# Fitting a minibinder to a DUF4189 domain-containing protein

Let's begin with the surface our binder covers: a patch of strands on a DUF4189 domain-containing protein, bordered by loops and parts of helices.

Here is the target: MIIRTITLLLSLLAATSAMAEEGCPAGQIPAQAGAGVTSCGPIPQGYYQQNKKQPPRAAGKWLKTWGAVAVGILNDKPLYAVPVGLASEDAAKKEALDRCNKSGAKGCRPSTTFRNQCMSIGEPQIEGSPKPDGIIEFSRQPTEQLAKGAALRGCSEENPGAECKIIHTACSEQIFEKF

And here is our starting design, a helical minibinder of 66 residues: QMSLEELKEERDIKNKIFKRLLNRFLRAVREGKSEEVLDEIWNQMLEVQKQIDELVEQIAEAEAAE

Predicted structure:
Amino acid sequence: MIIRTITLLLSLLAATSAMAEEGCPAGQIPAQAGAGVTSCGPIPQGYYQQNKKQPPRAAGKWLKTWGAVAVGILNDKPLYAVPVGLASEDAAKKEALDRCNKSGAKGCRPSTTFRNQCMSIGEPQIEGSPKPDGIIEFSRQPTEQLAKGAALRGCSEENPGAECKIIHTACSEQIFEKF
Amino acid sequence: QMSLEELKEERDIKNKIFKRLLNRFLRAVREGKSEEVLDEIWNQMLEVQKQIDELVEQIAEAEAAE
Repeated sequence: MIIRTITLLLSLLAATSAMAEEGCPAGQIPAQAGAGVTSCGPIPQGYYQQNKKQPPRAAGKWLKTWGAVAVGILNDKPLYAVPVGLASEDAAKKEALDRCNKSGAKGCRPSTTFRNQCMSIGEPQIEGSPKPDGIIEFSRQPTEQLAKGAALRGCSEENPGAECKIIHTACSEQIFEKF
Repeated sequence: QMSLEELKEERDIKNKIFKRLLNRFLRAVREGKSEEVLDEIWNQMLEVQKQIDELVEQIAEAEAAE
């Protein structure tokens, strides 16, 4: 009873020769009939290419897009402008700065750029207002949910006792351009 | 050759430096510091940002290869 179970398990372990083709070493294919499976030869150049469909041609390409953040101060509070989907880093910076300046904020600078990512800003607050001397958390992550989570976590770690809020989230995604 | 864990640690360090520079910049704006002072802090932020962008791209490549 137990002896038969052990014999079956040992048989499974003995079947360890796996990735070789039927009677051929890896990297070789069976030769023609009359020699059987033991008649092996090297894979001819182009063998798999001849026996397979050509790979599909690309129908277009993915273009990266840019986002940027500009920051300034309006009414003693930080103001952020966060355009996305721009064709170049410089275009994103210019748009961010233009939006910040049009808001009437002082000290506007294009603070950062990002490409093919999501960006989220965590703001520490006290009683619903930005905490004085609080540390703003910028997070850039592959997805919106990851960016929000990281911004809240980082904001809370840097600002104990504050209530952290997500005040901006934006993603600069790739776009597909057909040939 | 940095590992994925080493890349993430370096990114986190650079992010902390960036946050401190941003707060210094915002304080300088609120205090009415000169444009020269603002530009100096801003240029430091730009350099750190480039380093972060490179690390984020390397991390994404390393994760896609796994």

Nothing here has been assayed; the structures and all effects on binding are a model's predictions. We rank each variant against the incumbent, the best design so far. All mutations are in the binder.

## Valine 56 to aspartate

Val56 sits in the second helix. We can't say what it touches, because the starting design has no reliable placement on the target. For the aspartate variant, predicted binding improves greatly, and it becomes the incumbent. Asp56 forms a salt bridge with the target's Arg140, plausibly supplying an anchor that valine cannot.

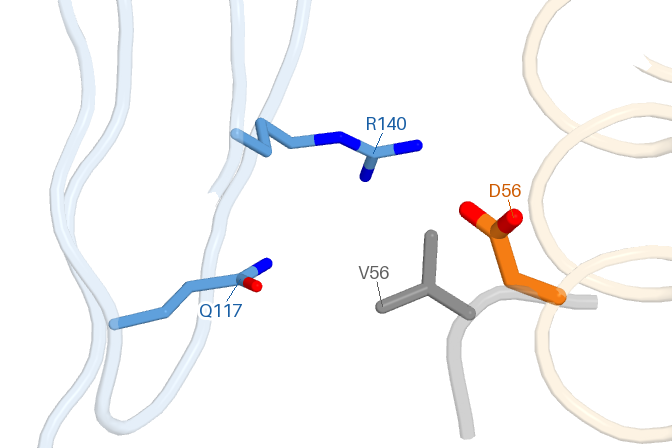
Valine 56 to aspartate, old side chain gray and new orange, with target Gln117 and Arg140 in blue. Each close-up shows one of several predicted models, with close polar atoms joined by dashes; the text counts only contacts that most of the models share.

## Lysine 16 to proline, glutamine 49 to lysine

Lys16, in the first helix, grazes target Glu158; Gln49, in the second, rests on target Thr112 and hydrogen-bonds to it. Under this variant, interaction is predicted to be strongly disfavoured, so we keep the incumbent. No dependable pose emerges. Proline may disrupt the helix, or lysine may repel the target's Arg140.

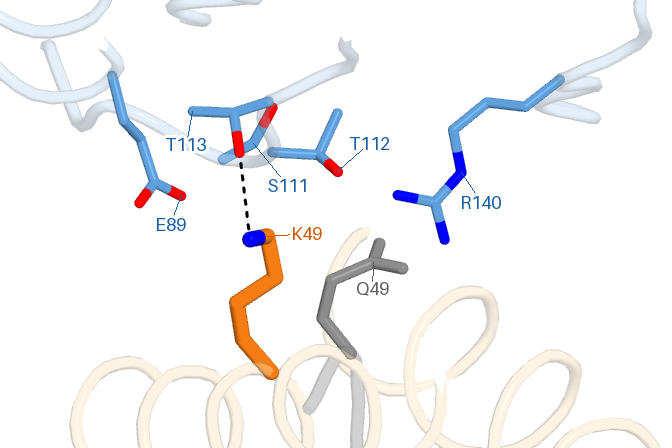
Glutamine 49 to lysine, with target Thr112, Thr113 and Arg140.

## Asparagine 23 to tyrosine, glutamate 66 to glutamine

Asn23, in the first helix, hydrogen-bonds to the target backbone at Asp133 and Gly134 and touches Ile135. Glu66, at the tail, has no regular partner. When both mutations are applied, modelled binding strengthens, and we carry both forward. Tyr23 lies against Asp133 and Ile135, Gln66 stays free, and binder Arg27 and Arg30 lose salt bridges to Asp133. Ring packing may help, but we can't divide the credit.

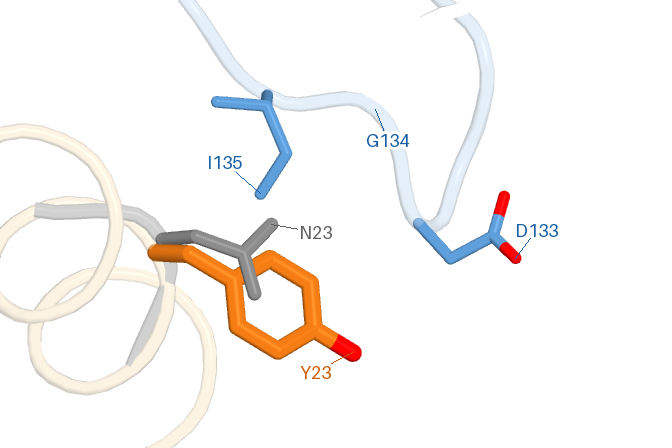
Asparagine 23 to tyrosine, with target Asp133, Gly134 and Ile135.

## Phenylalanine 18 to glutamine

Phe18, in the first helix, leans on the target's Phe138. The predicted change in binding is a large decrease, so phenylalanine stays. Gln18 finds no lasting contact, and binder Asn15 loses its hydrogen bond to target Glu137. A polar amide seems a poor substitute for aromatic packing.

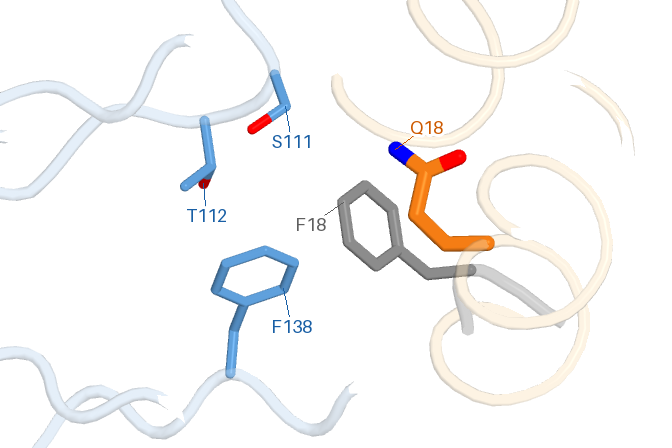
Phenylalanine 18 to glutamine, with target Ser111, Thr112 and Phe138.

## Arginine 30 to leucine, aspartate 53 to histidine

Arg30, in the first helix, rests on target Ile73; Asp53, in the second, pairs with target Arg140. For this variant, computed binding deteriorates sharply, and we keep neither mutation. Leu30 still touches Ile73 and adds target Asp76, whereas His53 disengages. The lost salt bridge is therefore the likelier cause.

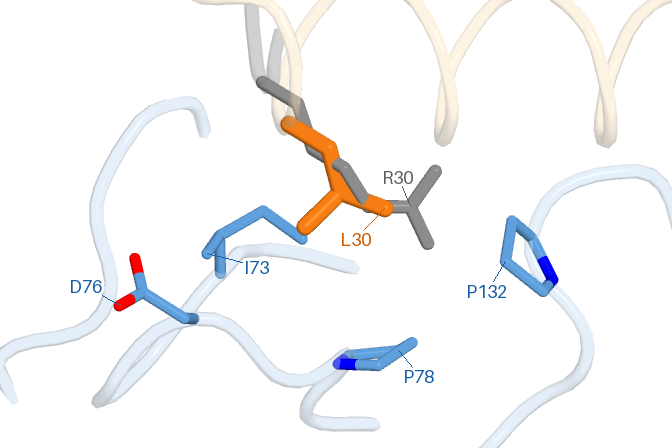
Arginine 30 to leucine, with target Ile73, Asp76 and Pro78.

## Aspartate 56 to serine

We return to Asp56 and its salt bridge to target Arg140. With serine, interaction is expected to be heavily disfavoured, so aspartate remains. Ser56 holds on to nothing, and binder Asn15 again loses its hydrogen bond. With both valine and serine trailing aspartate, negative charge appears to matter in this design.

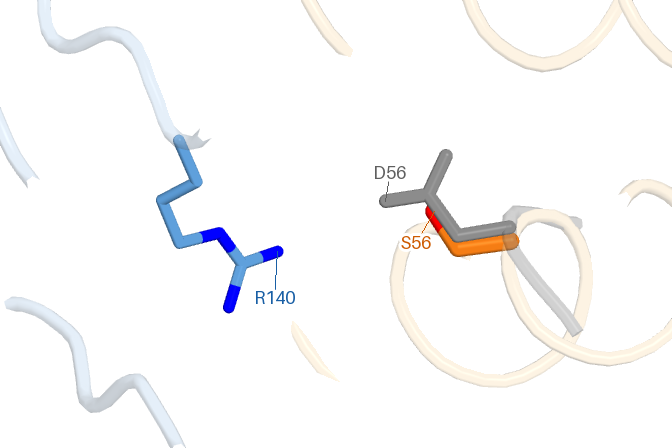
Aspartate 56 to serine, with target Arg140.

## Arginine 30 to glutamate, glutamate 35 to aspartate

Arg30 touches target Ile73, while Glu35, in the second helix, forms a salt bridge with target Arg109. When these mutations are applied, predicted binding weakens drastically, and the incumbent stands. The binder can't be placed reliably. Perhaps the shorter aspartate misses Arg109, or Glu30 repels the target's Asp76.

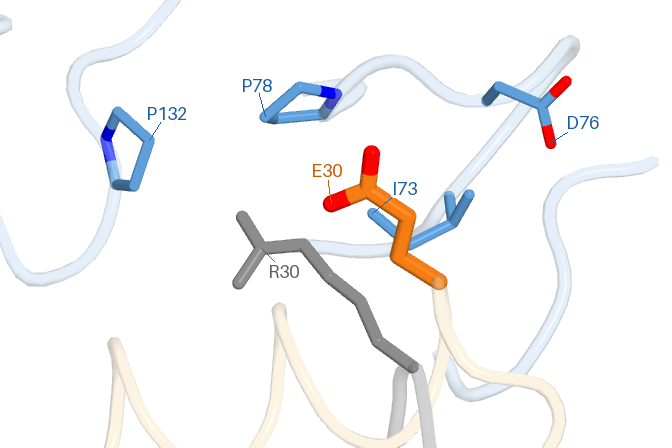
Arginine 30 to glutamate, with target Ile73, Asp76 and Pro78.

## Valine 29 to glutamine

Val29, in the first helix, nestles against target Ile73, Lys106 and Gly107. The computed effect on binding is a steep decrease, so we retain valine. There is no trustworthy pose to inspect, but a longer, polar side chain probably fits this snug spot badly.

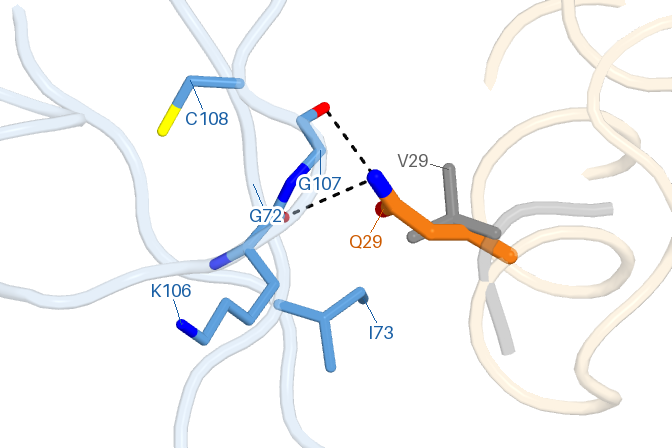
Valine 29 to glutamine, with target Ile73, Lys106 and Gly107.

## Lysine 19 to alanine

Lys19, in the first helix, lies along target Ile135, Glu137 and Glu158, forming salt bridges with both glutamates. For the alanine variant, predicted binding is about unchanged, and the incumbent stays. Ala19 only brushes the target. New contacts may compensate, including a salt bridge from binder Lys16 to target Glu157.

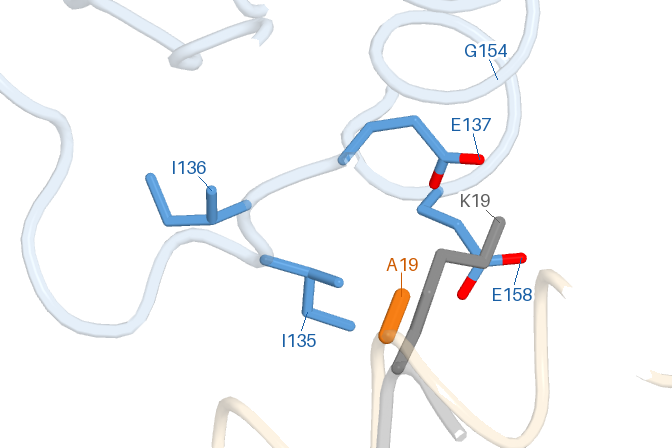
Lysine 19 to alanine, with target Ile135, Glu137 and Glu158.

## Tyrosine 23 to lysine, tryptophan 42 to serine

Tyr23 covers target Asp133 and Ile135. Trp42, in the second helix, lies on target Arg109 and Pro110, hydrogen-bonding to the latter's backbone. Under this variant, interaction is predicted to be favoured, and we have a new incumbent.

Lys23 touches Asp133 and bonds to its backbone; Ser42 keeps the Arg109 contact and the Pro110 hydrogen bond. Binder Phe18, Leu22 and Leu38 gain packing, though Asp56 loses its salt bridge. Removing tryptophan's bulk may let the helices settle, but neither mutation is tested alone.

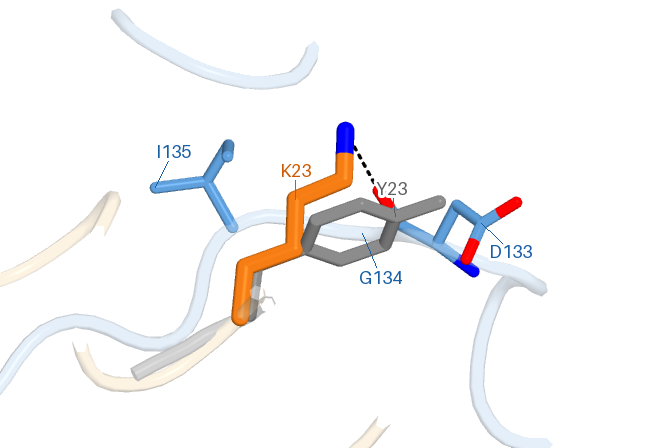
Tyrosine 23 to lysine, with target Asp133, Gly134 and Ile135.

## Arginine 30 to isoleucine, glutamine 49 to glutamate

Arg30 still meets target Ile73; Gln49 now touches target Thr112 and Thr113, hydrogen-bonding to the latter. When both are replaced, modelled binding holds about level, so neither mutation is adopted. Ile30 preserves the Ile73 contact. Glu49 bonds to Thr112 and pairs with target Arg140, perhaps an even trade for Thr113.

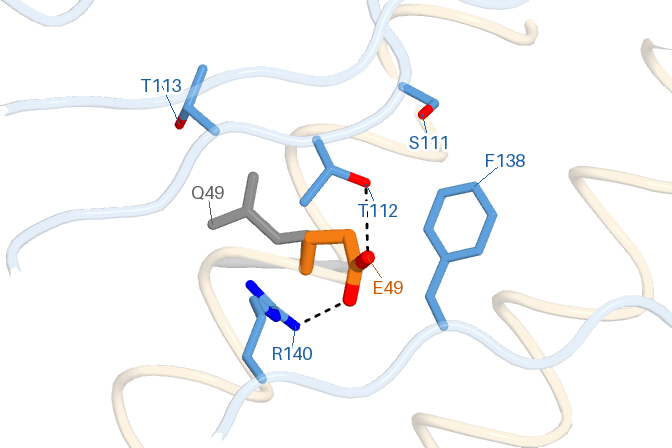
Glutamine 49 to glutamate, with target Thr112, Thr113 and Arg140.

## Lysine 50 to arginine

Lys50, in the second helix, just reaches target Glu89. The predicted change in binding is essentially none, and lysine stays. Arg50 makes no persistent contact, which suggests a peripheral position.

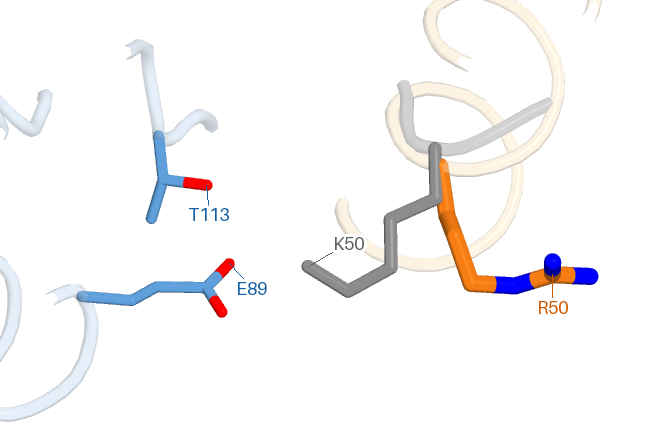
Lysine 50 to arginine, with target Glu89 and Thr113.

## Valine 29 to alanine

Recall that Val29 sits against target Ile73, Lys106 and Gly107. For the alanine variant, binding is expected to stay much the same, and we keep the incumbent. Ala29 skims Ile73, while binder Leu38 picks up Gly107. Set beside glutamine, this suggests the site accepts a smaller side chain more readily than a longer, polar one.

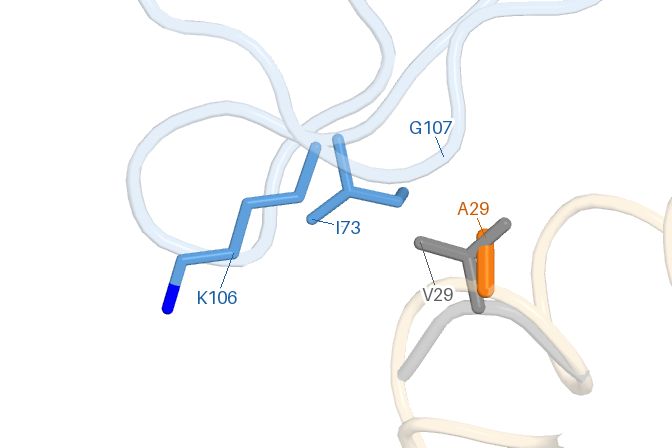
Valine 29 to alanine, with target Ile73, Lys106 and Gly107.

## Methionine 45 to aspartate, glutamine 49 to threonine

In the second helix, Met45 rests on target Ser111, and Gln49 engages Thr112 and Thr113. Under this variant, computed interaction is largely unaffected, and the incumbent remains. Asp45 hardly reaches Ser111, and Thr49 hydrogen-bonds to Thr112. This hydroxyl-rich strand seems to accommodate several polar partners.

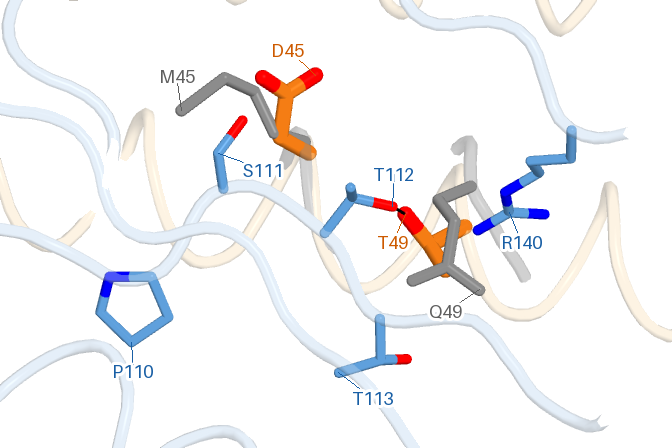
Methionine 45 to aspartate and glutamine 49 to threonine, with target Ser111, Thr112 and Thr113.

## Lysine 23 to asparagine

Lys23 touches target Asp133 and bonds to its backbone. When asparagine is restored, predicted binding scarcely moves, so lysine stays. Asn23 bonds to the backbone of target Gly134 instead. Either hydrogen bond apparently serves, and the positive charge looks dispensable.

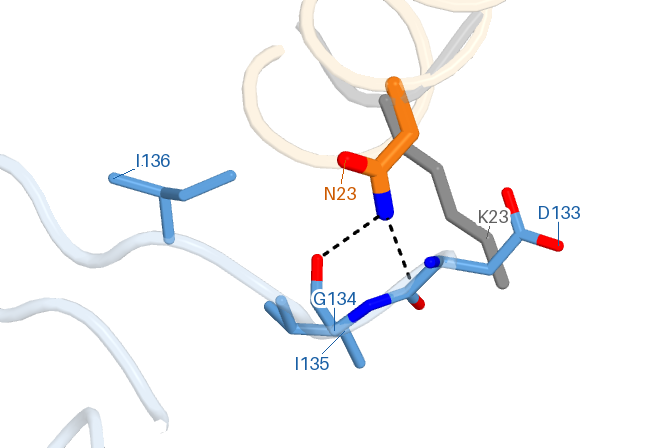
Lysine 23 to asparagine, with target Asp133 and Gly134.

## Glutamate 35 to glutamine, leucine 46 to asparagine

Glu35 pairs with target Arg109; Leu46, also in the second helix, covers target Pro110, Ser111 and Thr112. The modelled effect on binding is a decrease, and we take neither mutation. Gln35 lets go, Asn46 hydrogen-bonds to Arg109, and the binder shifts, parting its Phe18 from target Phe138. Lost charge, lost hydrophobic packing or both could be responsible.

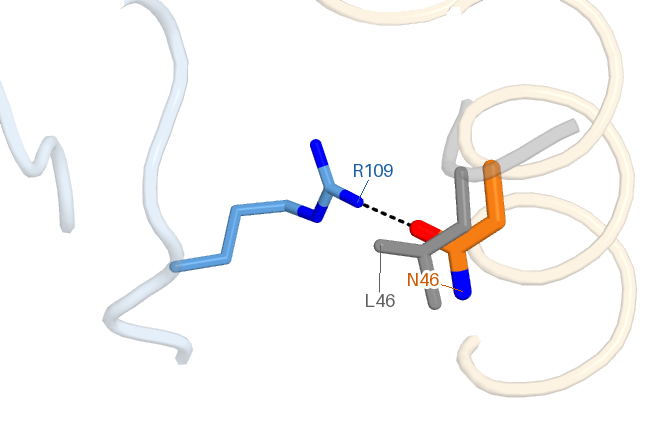
Leucine 46 to asparagine, with target Arg109 and the old binder laid onto the new pose.

## Lysine 23 to asparagine, arginine 30 to lysine

Lys23 bonds to the target backbone at Asp133, and Arg30 leans on target Ile73. For this variant, predicted binding is roughly unchanged, and the incumbent holds. Asn23 again finds the Gly134 backbone, and Lys30 keeps the Ile73 contact, presumably through the hydrocarbon stem it shares with arginine.

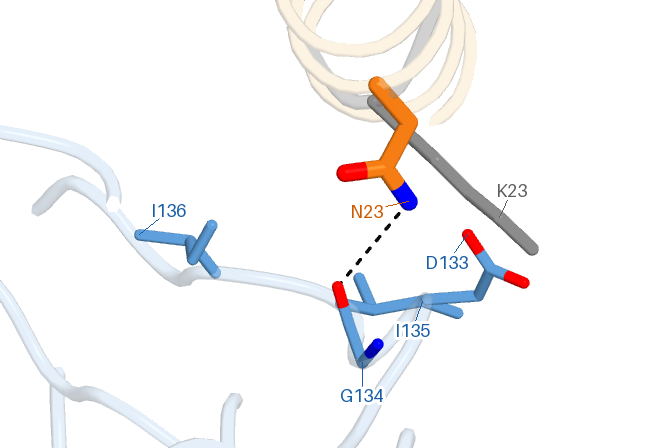
Lysine 23 to asparagine, with target Asp133, Gly134 and Ile135.

## What this target wants

Our best design combines valine 56 to aspartate, glutamate 66 to glutamine, asparagine 23 to lysine and tryptophan 42 to serine. It ranks far above the start and has a confidently predicted interface.

Here is its sequence: QMSLEELKEERDIKNKIFKRLLKRFLRAVREGKSEEVLDEISNQMLEVQKQIDELDEQIAEAEAAQ

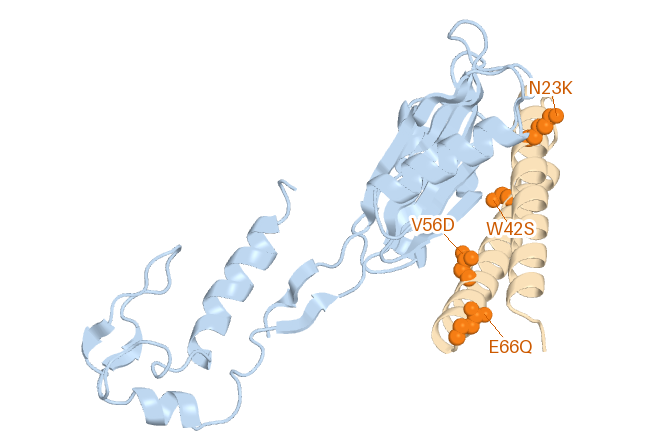
The final complex, target pale blue and binder pale orange, with side chains that differ from the start as orange spheres.

First, the predictions favour a hydrophobic face: an aromatic ring at binder position 18 against target Phe138, a small nonpolar residue at 29 beside target Ile73, and Leu22, Phe25 and Leu26 packing in between. Leucine at 46 probably helps too.

Second, they favour acids facing the target's arginines: Glu35 and Asp39 at Arg109, and Asp53 at Arg140. Aspartate at 56 brings a large predicted gain, although its salt bridge is absent from the final model.

Third, they leave some freedom. Binder position 42 can keep its backbone hydrogen bond with just a serine, 23 and 49 accept more than one hydrogen-bonding side chain, and 19, 45 and 50 tolerate the substitutions we've seen.

Finally, the predictions argue against glutamine at 18 or 29. More tentatively, because these mutations come in pairs, they warn against proline within the first helix, like charges facing each other at 30 or 49, and shortening the acid at 35 or neutralising those at 35 and 53.